Mutating a nanobody against a peptidoglycan binding-like domain

The target was a peptidoglycan binding-like domain-containing protein from Gammaproteobacteria.

Target sequence: MVSWPREDLPLSRSERIELQTLLSARQYDAGAPDGIIGANTRKAIRSAQQSFGWPADGYPTHELLENLRKPVGQ

Starting nanobody, numbered sequentially rather than by an antibody scheme: QVQLVESGGGLVQPGGSLRLSCAASGSISGYDIRGWYRQAPGKQRELVAHILNDGFKLYADSVKGRFTISRDNAKNTVYLQMNSLKPEDTAVYYCNELRAPRRRGSGSGYKAEESWGQGTQVTVSS

Co-folded model of the target and the binder:
């Protein structure tokens, strides 16, 4: 049984570290860029999602990561 | 404050190659992501390639197999080797650095700084 689309597969450690760094660059305190998706990182994810007008579920998806890779204010 | 200087842009025919360089000065310690973005007239700036602090490389689908990002930490310089260039690669190429501290500062949260170069024009035209 497939419960998730392929584009929602879990982020790798490198991608999680990248996610935390990108969130911090947008001034959302995501905690240390250590690849651990803890409370600080999830709070930062929700803040970024709210700024995009997305449901703010705190989920570290590939879609979120791809959007964060865009330059701020572009 | 980090300053980034790009070089290596120019005019090249389709199928040609260019190598872009991005030298950084004034770096702080911490985790960094170095990379290249490009912006064609009338379009949004888009990611071309990133190289993470641990050496992991990420490429846009449109450049995979043609472009290679690398870094030389001794020179604090990141390179973009661009092969098999196409007219659609025509854009201003900007280098970028995101730097986050590895440790939380006293009394404050984690904050990252973003730096951009001034851009170098790449034109692919016959």
């Amino acid at each position: 049984m497939v419960s998730w689309p392929r584009e929602d597969l879990p982020l790798s450690r490198s991608e999680r570290i990248e996610l935390q760094t990108l969130l911090s660059a947008r001034q959302y305190d995501a905690g240390a860029p250590d690849g651990i998706i803890g409370a600080n990182t999830r709070k930062a994810i929700r803040s970024a999602q709210q700024s995009f007008g997305w449901p703010a579920d705190g989920y570290p998806t590939h879609e979120l990561l791809e959007n964060l890779r865009k330059p701020v204010g572009q | 404050q980090v300053q980034l200087v790009e070089s290596g842009g120019g005019l090249v025919q389709p199928g040609g190659s260019l190598r872009l360089s991005c030298a950084a000065s004034g770096s702080i310690s911490g985790y960094d992501i170095r990379g290249w973005y490009r912006q064609a007239p009338g379009k949004q700036r888009e990611l071309v390639a990133h190289i993470l602090n641990d050496g992991f490389k990420l490429y846009a689908d449109s450049v995979k197999g043609r472009f290679t990002i690398s870094r030389d930490n001794a020179k604090n310089t990141v390179y973009l080797q661009m092969n098999s260039l196409k007219p659609e690669d025509t854009a201003v190429y900007y280098c970028n650095e995101l730097r986050a501290p590895r440790r939380r500062g006293s009394g404050s949260g984690y904050k990252a700084e973003e730096s951009w170069g001034q851009g170098t024009q790449v034109t692919v035209s016959s």

Every structure and outcome here was computed, and no binding was measured.

Trial 1. Y110W swapped one aromatic side chain for a larger one in the nanobody's CDR3. Y110 had no dependable contacts, since the starting design could not be placed reliably on the target. The variant was predicted to bind less strongly than the start. It had no settled position either, so contacts could not explain the difference. The starting design remained the template, meaning the best design so far, on which the next mutation was made.

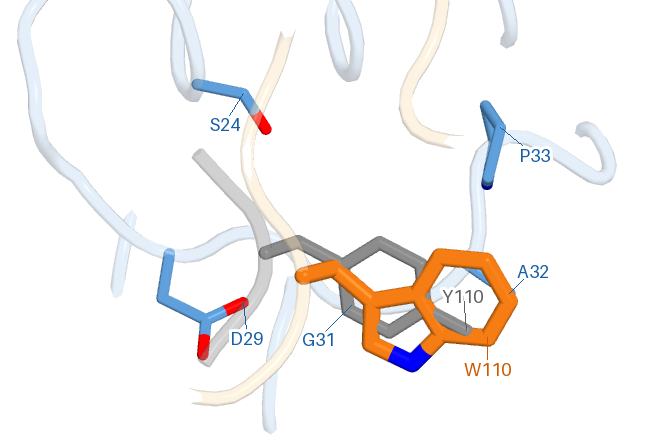
Y110W with target S24, D29, G31, A32 and P33, the old side chain in gray, the new one in orange and target residues in blue. Each close-up shows one of several predicted models, with close polar atoms joined by dashes; a bond that most other predictions lack is treated as absent in the text.

Trial 2. A112G removed a methyl group from CDR3, at another position with no defined contacts yet. Predicted binding went up. The nanobody now docked convincingly, with the G112 backbone hydrogen-bonded to the backbone of target S24 and to target Q27. Glycine probably let the loop approach the end of that target helix closely, or bend in a way that alanine resists. A112G was carried forward.

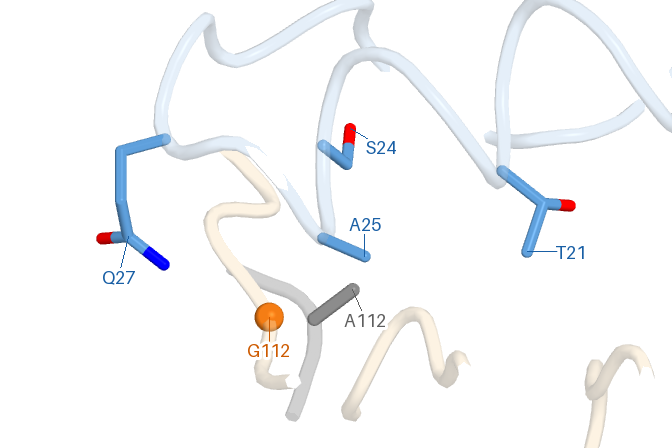
A112G with target T21, S24, A25 and Q27.

Trial 3. G109S added a small polar side chain in CDR3, where G109 only grazed target D29. The predicted strength of binding stayed about the same. Serine made equally slight contact with D29, which suggested room for a small side chain but little for it to do. The template kept G109.

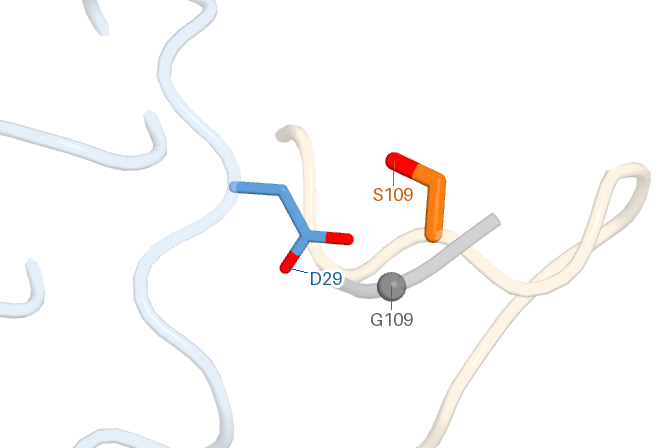
G109S beside target D29.

Trial 4. H50D changed a CDR2 histidine that hydrogen-bonded to target E18 and lay against both E18 and R69. Predicted affinity turned out far lower, and the nanobody no longer had a reliable placement. Histidine can donate a hydrogen bond to a glutamate, whereas aspartate normally cannot and brings a like charge. Repulsion from E18 and loss of the ring's packing were the likely costs, so H50 stayed.

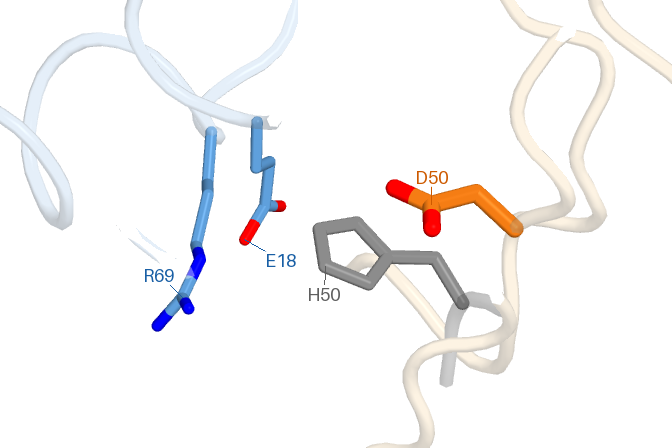
H50D with target E18 and R69.

Trial 5. A100V enlarged a CDR3 side chain that rested against target T21 and P33. The mutation was predicted to benefit binding. Valine kept both contacts and also reached target S24. Its extra methyl groups plausibly filled the space between the helix and the P33 loop, where the threonine methyl and the proline ring offer nonpolar surface. The V100 variant became the template.

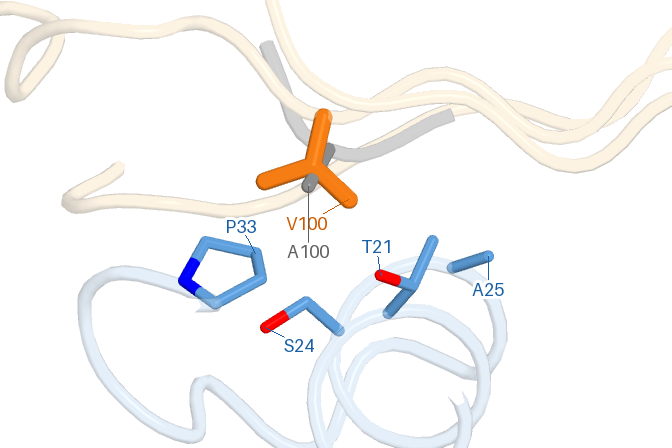
A100V with target T21, S24, A25 and P33.

Trial 6. G109S was tried on this new template, in which the CDR3 glycine still only brushed target D29. The modelled interface was about as stable as before. Serine again made little contact with D29, and although nanobody L52 picked up a contact with target S14, that brought no clear benefit. The template was unchanged.

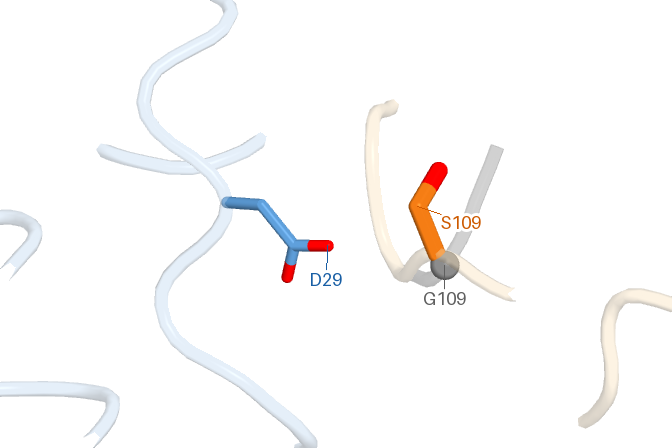
G109S next to target D29.

Trial 7. L98I moved the branch point of a CDR3 side chain that touched target L22 and A25. The variant was predicted to bind more strongly than the template. I98 lay against T21 and A25 instead. Elsewhere, nanobody L52 gained contact with target S14, and nanobody E114 lost its salt bridge to target R26. Leucine and isoleucine are the same size, so the gain probably came from a shape better suited to this helix face. L98I was kept.

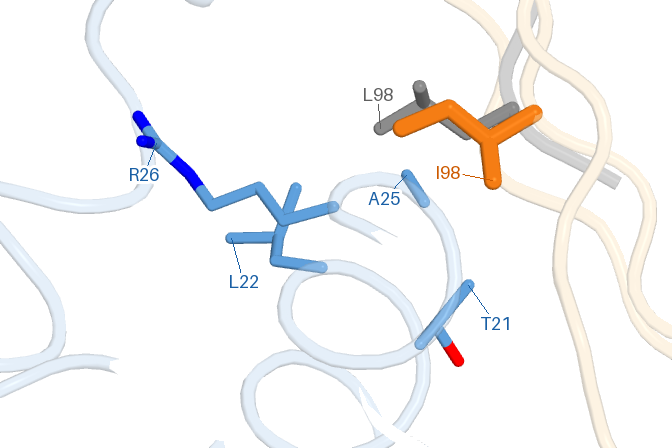
L98I with target T21, L22, A25 and R26.

Trial 8. V100A put alanine back in CDR3 where valine was touching target T21, S24 and P33. Predicted binding went down. A100 reached only T21, and its neighbours adjusted: I98 traded target A25 for L22, K111 lost contact with target Q27, and H50 gained contact with target R69. Together with trial 5, this suggested that alanine was too small to span the gap between helix and loop. V100 stayed.

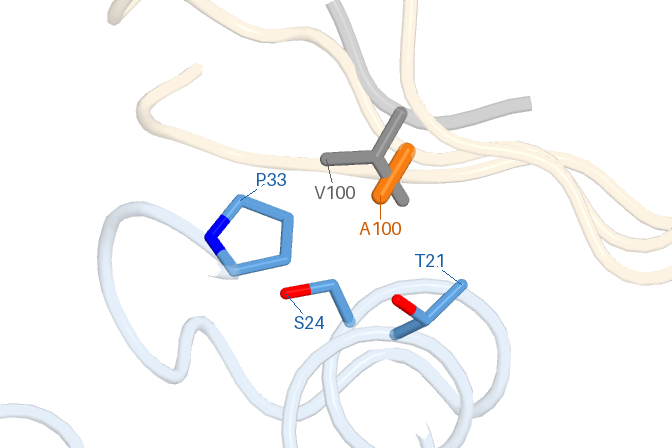
V100A with target T21, S24 and P33.

Trial 9. R104A cut back a CDR3 arginine that formed a salt bridge with target D29. The predicted strength of binding held roughly steady. Alanine made no lasting contact with the target, so the bridge had apparently contributed little. That is common for charge pairs exposed to water, which competes for both partners. With no gain from the mutation, the template retained R104.

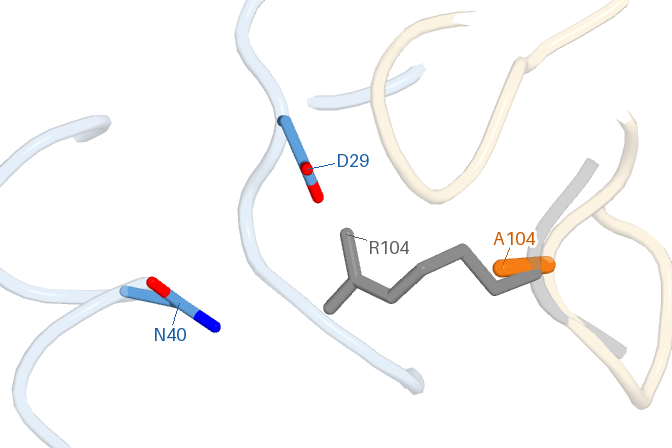
R104A with target D29 and N40.

Trial 10. G112L placed a bulky side chain on the CDR3 glycine whose backbone hydrogen-bonded to target S24 and Q27. Predicted affinity came out far lower, and the complex lost its well-defined arrangement. Even alanine here had gone with uncertain docking, so leucine probably crowded the helix end or denied the loop the shape it needed. The mutation was dropped.

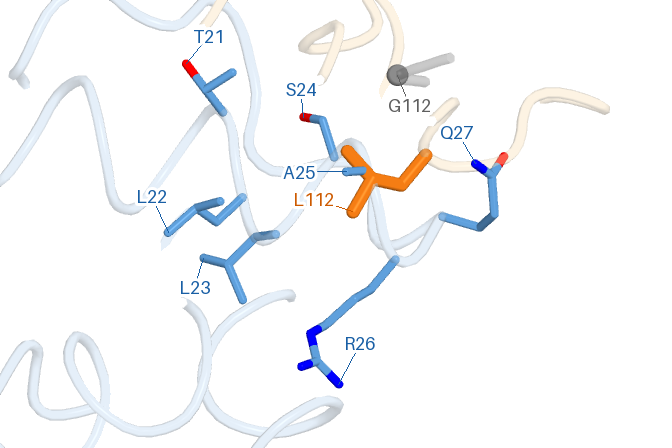
G112L, overlaid on the template's pose, with target residues T21 through Q27.

Trial 11. L52Y introduced an aromatic ring in CDR2, where leucine sat against target S14 and E18. The mutation was predicted to be severely detrimental to binding. No trustworthy docking remained, leaving no new contacts to inspect. One plausible reading is that the longer, stiffer tyrosine could not fit against the helix as leucine had. L52 stayed.

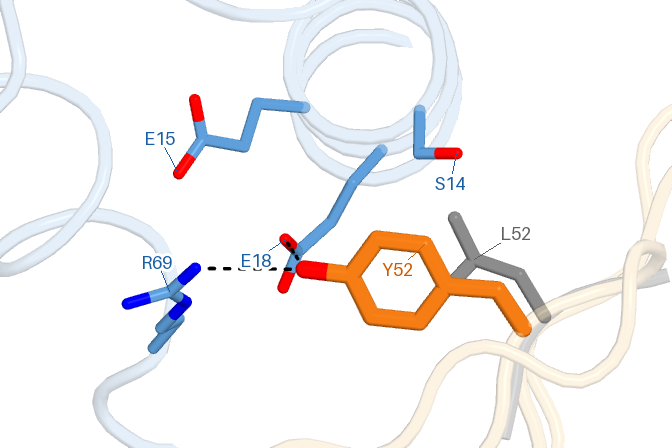
L52Y with target S14, E15, E18 and R69.

Trial 12. Four mutations came together: I33L in CDR1, L58Y in CDR2, and S108G and G109S in CDR3. I33 had touched target E18, T21 and L22, L58 had touched R69, and S108 and G109 had both skimmed D29. The modelled interface was more stable. L33 kept T21 and L22 but left E18, Y58 lay against R69, G108 stayed marginal, and S109 made fuller contact with D29. Nanobody L52 also gained target I17 and F56 gained E15, while V100 lost S24. Better seating of CDR2 along the helix may have helped, but no single mutation could be credited, and G109S alone had been neutral on earlier templates. All four were carried forward.

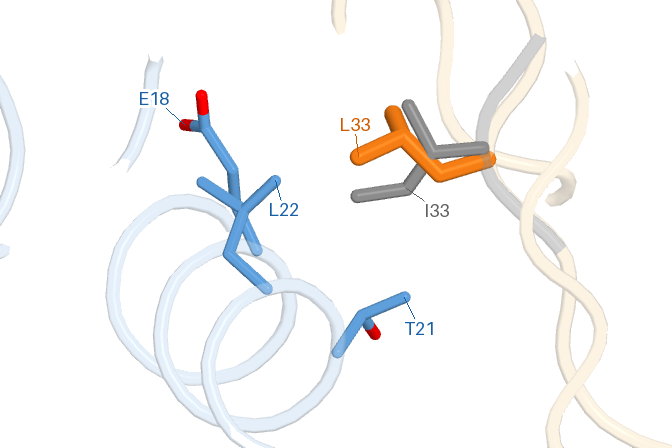
I33L with target E18, T21 and L22.

Trial 13. G112N put a polar side chain at the CDR3 position whose backbone bonded to target S24 and Q27. The variant was predicted to bind far less strongly than the template. Asparagine touched S24 and hydrogen-bonded to its backbone, but the bonds made by the glycine backbone were gone, as was the one from nanobody Y110 to target D29. Alanine, leucine and asparagine had now each fared worse than glycine, suggesting that any side chain here disturbed the loop's fit. G112 was retained.

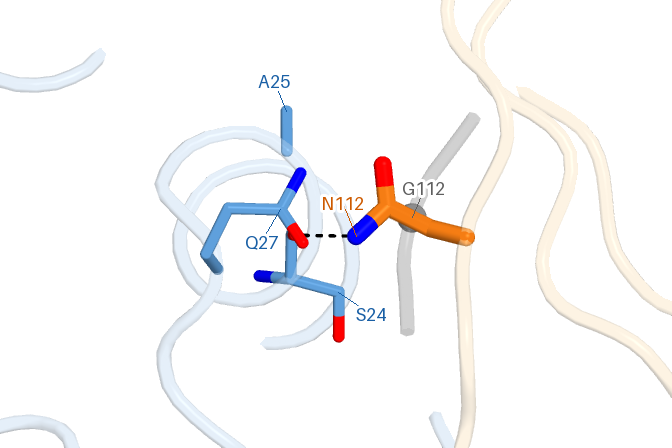
G112N with target S24, A25 and Q27.

Trial 14. Y110W was tried on the current template, where this CDR3 tyrosine lay over target G31 and A32 and hydrogen-bonded to D29 through its backbone. Predicted binding stayed about level. Tryptophan preserved these contacts and extended to P33, while nanobody V100 regained target S24 and S109 lost contact with D29. The larger ring seemed to add little overall. The drop in trial 1, seen without reliable docking, did not recur, and the template kept Y110.

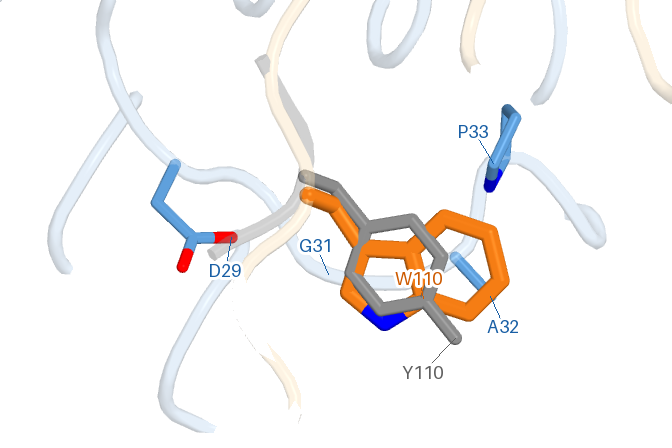
Y110W with target D29, G31, A32 and P33.

Trial 15. K111S shortened a CDR3 lysine that had only glancing contact with target S24 and Q27. The predicted strength of binding shrank sharply. Serine formed a hydrogen bond to Q27, but the nanobody shifted on the target. The lysine's slight contacts did not explain so large a loss; it may have supported the loop's shape or supplied useful positive charge. K111 stayed.

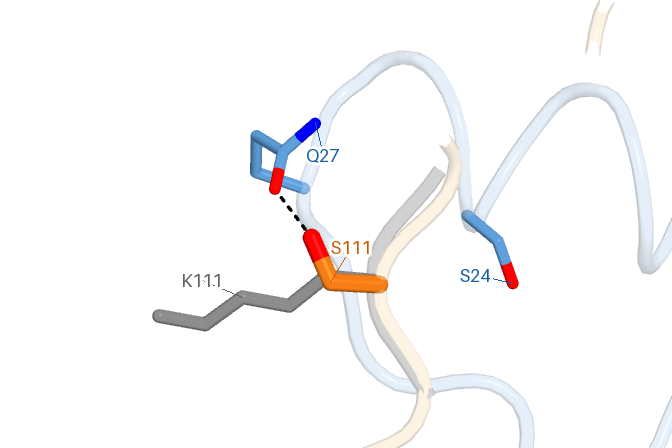
K111S with target S24 and Q27.

Trial 16. F56G in CDR2 was combined with I98L, V100L and Y110K in CDR3. F56 had touched target S14 and E15, I98 had touched T21 and A25, and V100 had touched T21 and P33. Y110 had covered G31 and A32 while bonding to D29. Predicted affinity turned out far lower. G56 hardly reached S14, K110 held no steady contact, and G112 lost its bond to target Q27. Both leucines kept their predecessors' contacts, L100 added S24, and nanobody D54 gained a salt bridge to target R13. Losing the contacts at 56 and 110 was a plausible cause, but the mutations' effects could not be separated. None was kept.

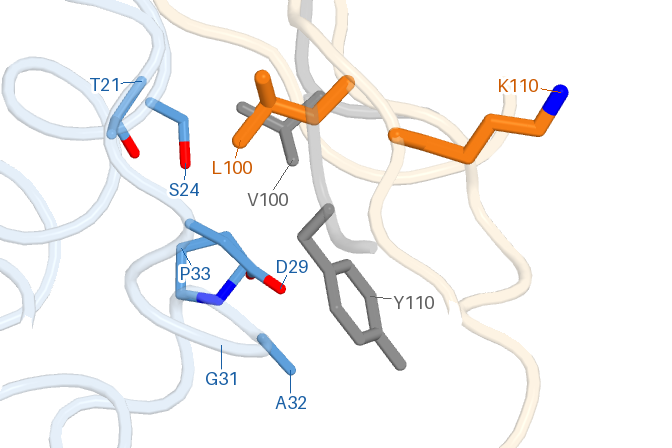
V100L and Y110K with target T21, S24, D29, G31, A32 and P33.

Trial 17. V100Y put a large aromatic side chain in CDR3 where valine sat between target T21 and P33. The mutation was predicted to harm binding greatly, and the nanobody could no longer be positioned with confidence. Since alanine had also done worse than valine, this space appeared to have a preferred size, which alanine underfilled and tyrosine probably exceeded. The template kept V100.

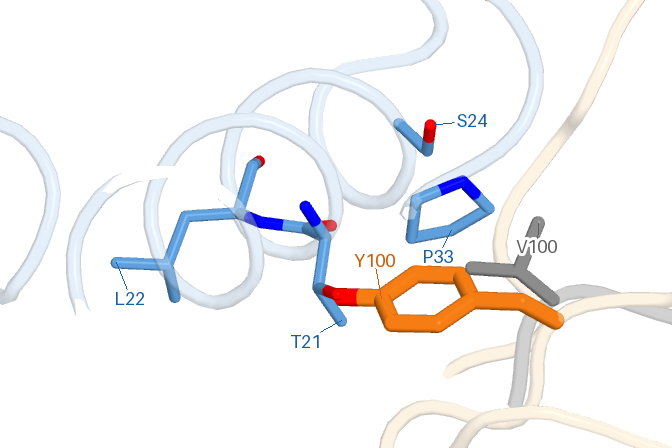
V100Y, overlaid on the template's pose, with target T21, L22, S24 and P33.

Trial 18. I98Y replaced the CDR3 isoleucine that rested on target T21 and A25. The modelled interface was much less stable. Tyrosine touched L22 and A25 but not T21, while nanobody V100 regained target S24. Leucine had shown the same L22 and A25 pairing before trial 7, so isoleucine may simply have fitted this spot best. The contacts alone did not account for the size of the drop, though the ring's bulk may have contributed. I98 stayed.

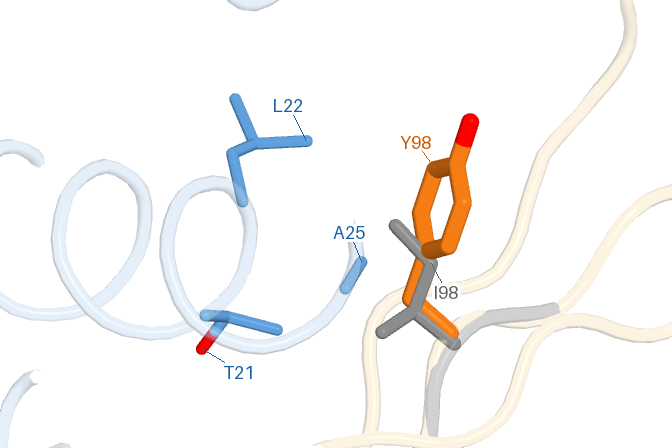
I98Y with target T21, L22 and A25.

Trial 19. Y110V removed the CDR3 ring that covered target G31 and A32, at the position whose backbone bonded to D29. The variant was predicted to bind about as strongly as the template. Valine lost G31 and A32 but kept the backbone bond, while nanobody H50 gained target L22 and V100 regained S24. Tyrosine, tryptophan and valine all made that bond and fared alike on this template, so it probably mattered more than the ring. The template kept Y110.

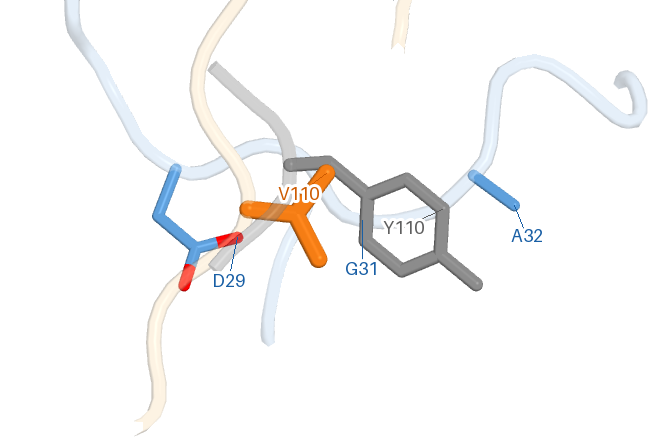
Y110V with target D29, G31 and A32.

The best design overall was the one from trial 12, carrying I33L, L58Y, L98I, A100V, S108G, G109S and A112G. It was predicted to bind far better than the start and had a confidently modelled interface.

Final sequence: QVQLVESGGGLVQPGGSLRLSCAASGSISGYDLRGWYRQAPGKQRELVAHILNDGFKYYADSVKGRFTISRDNAKNTVYLQMNSLKPEDTAVYYCNEIRVPRRRGSGGSYKGEESWGQGTQVTVSS

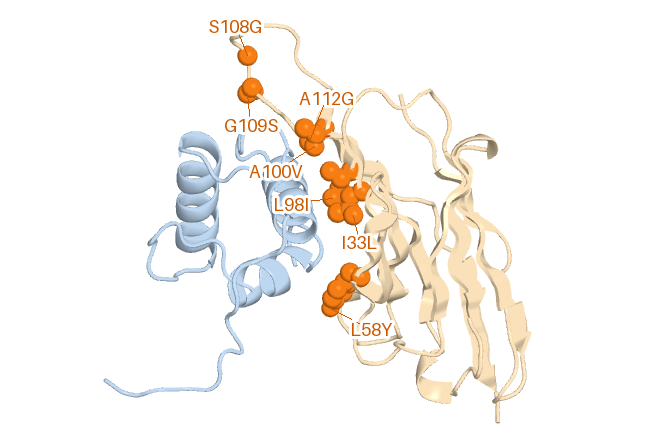
The final complex, with the target in pale blue, the nanobody in pale orange and side chains that differ from the start as orange spheres.

For this target, the predictions favored a close fit along the helix running through S14 to A25, with CDR3 hydrogen-bonded through its backbone to the helix end and the loop beyond. That meant glycine at nanobody position 112, facing target S24 and Q27, and an intact backbone bond from position 110 to target D29. Tyrosine, tryptophan or valine served at 110, while K111 was worth keeping for reasons the contacts left unclear.

Around target T21, A25 and P33, the preference was for compact, branched, nonpolar side chains: isoleucine at 98 and valine at 100, with L33 alongside on T21 and L22. Target E18 was suited by H50 as a hydrogen-bonding partner and by L52 lying along the helix. The final interface also placed nanobody Y31 on target P33, D54 and F56 near S14, Y58 on R69, and framework residues Y37, R45 and L47 around R69 and P71, although none of these was tested alone.

The predictions disfavored side chains at 112, tyrosine at 52, 98 or 100, alanine at 100, aspartate at 50 and serine at 111. They gave little weight to the salt bridge from R104, and a new hydrogen bond was no help when it came with a displaced backbone.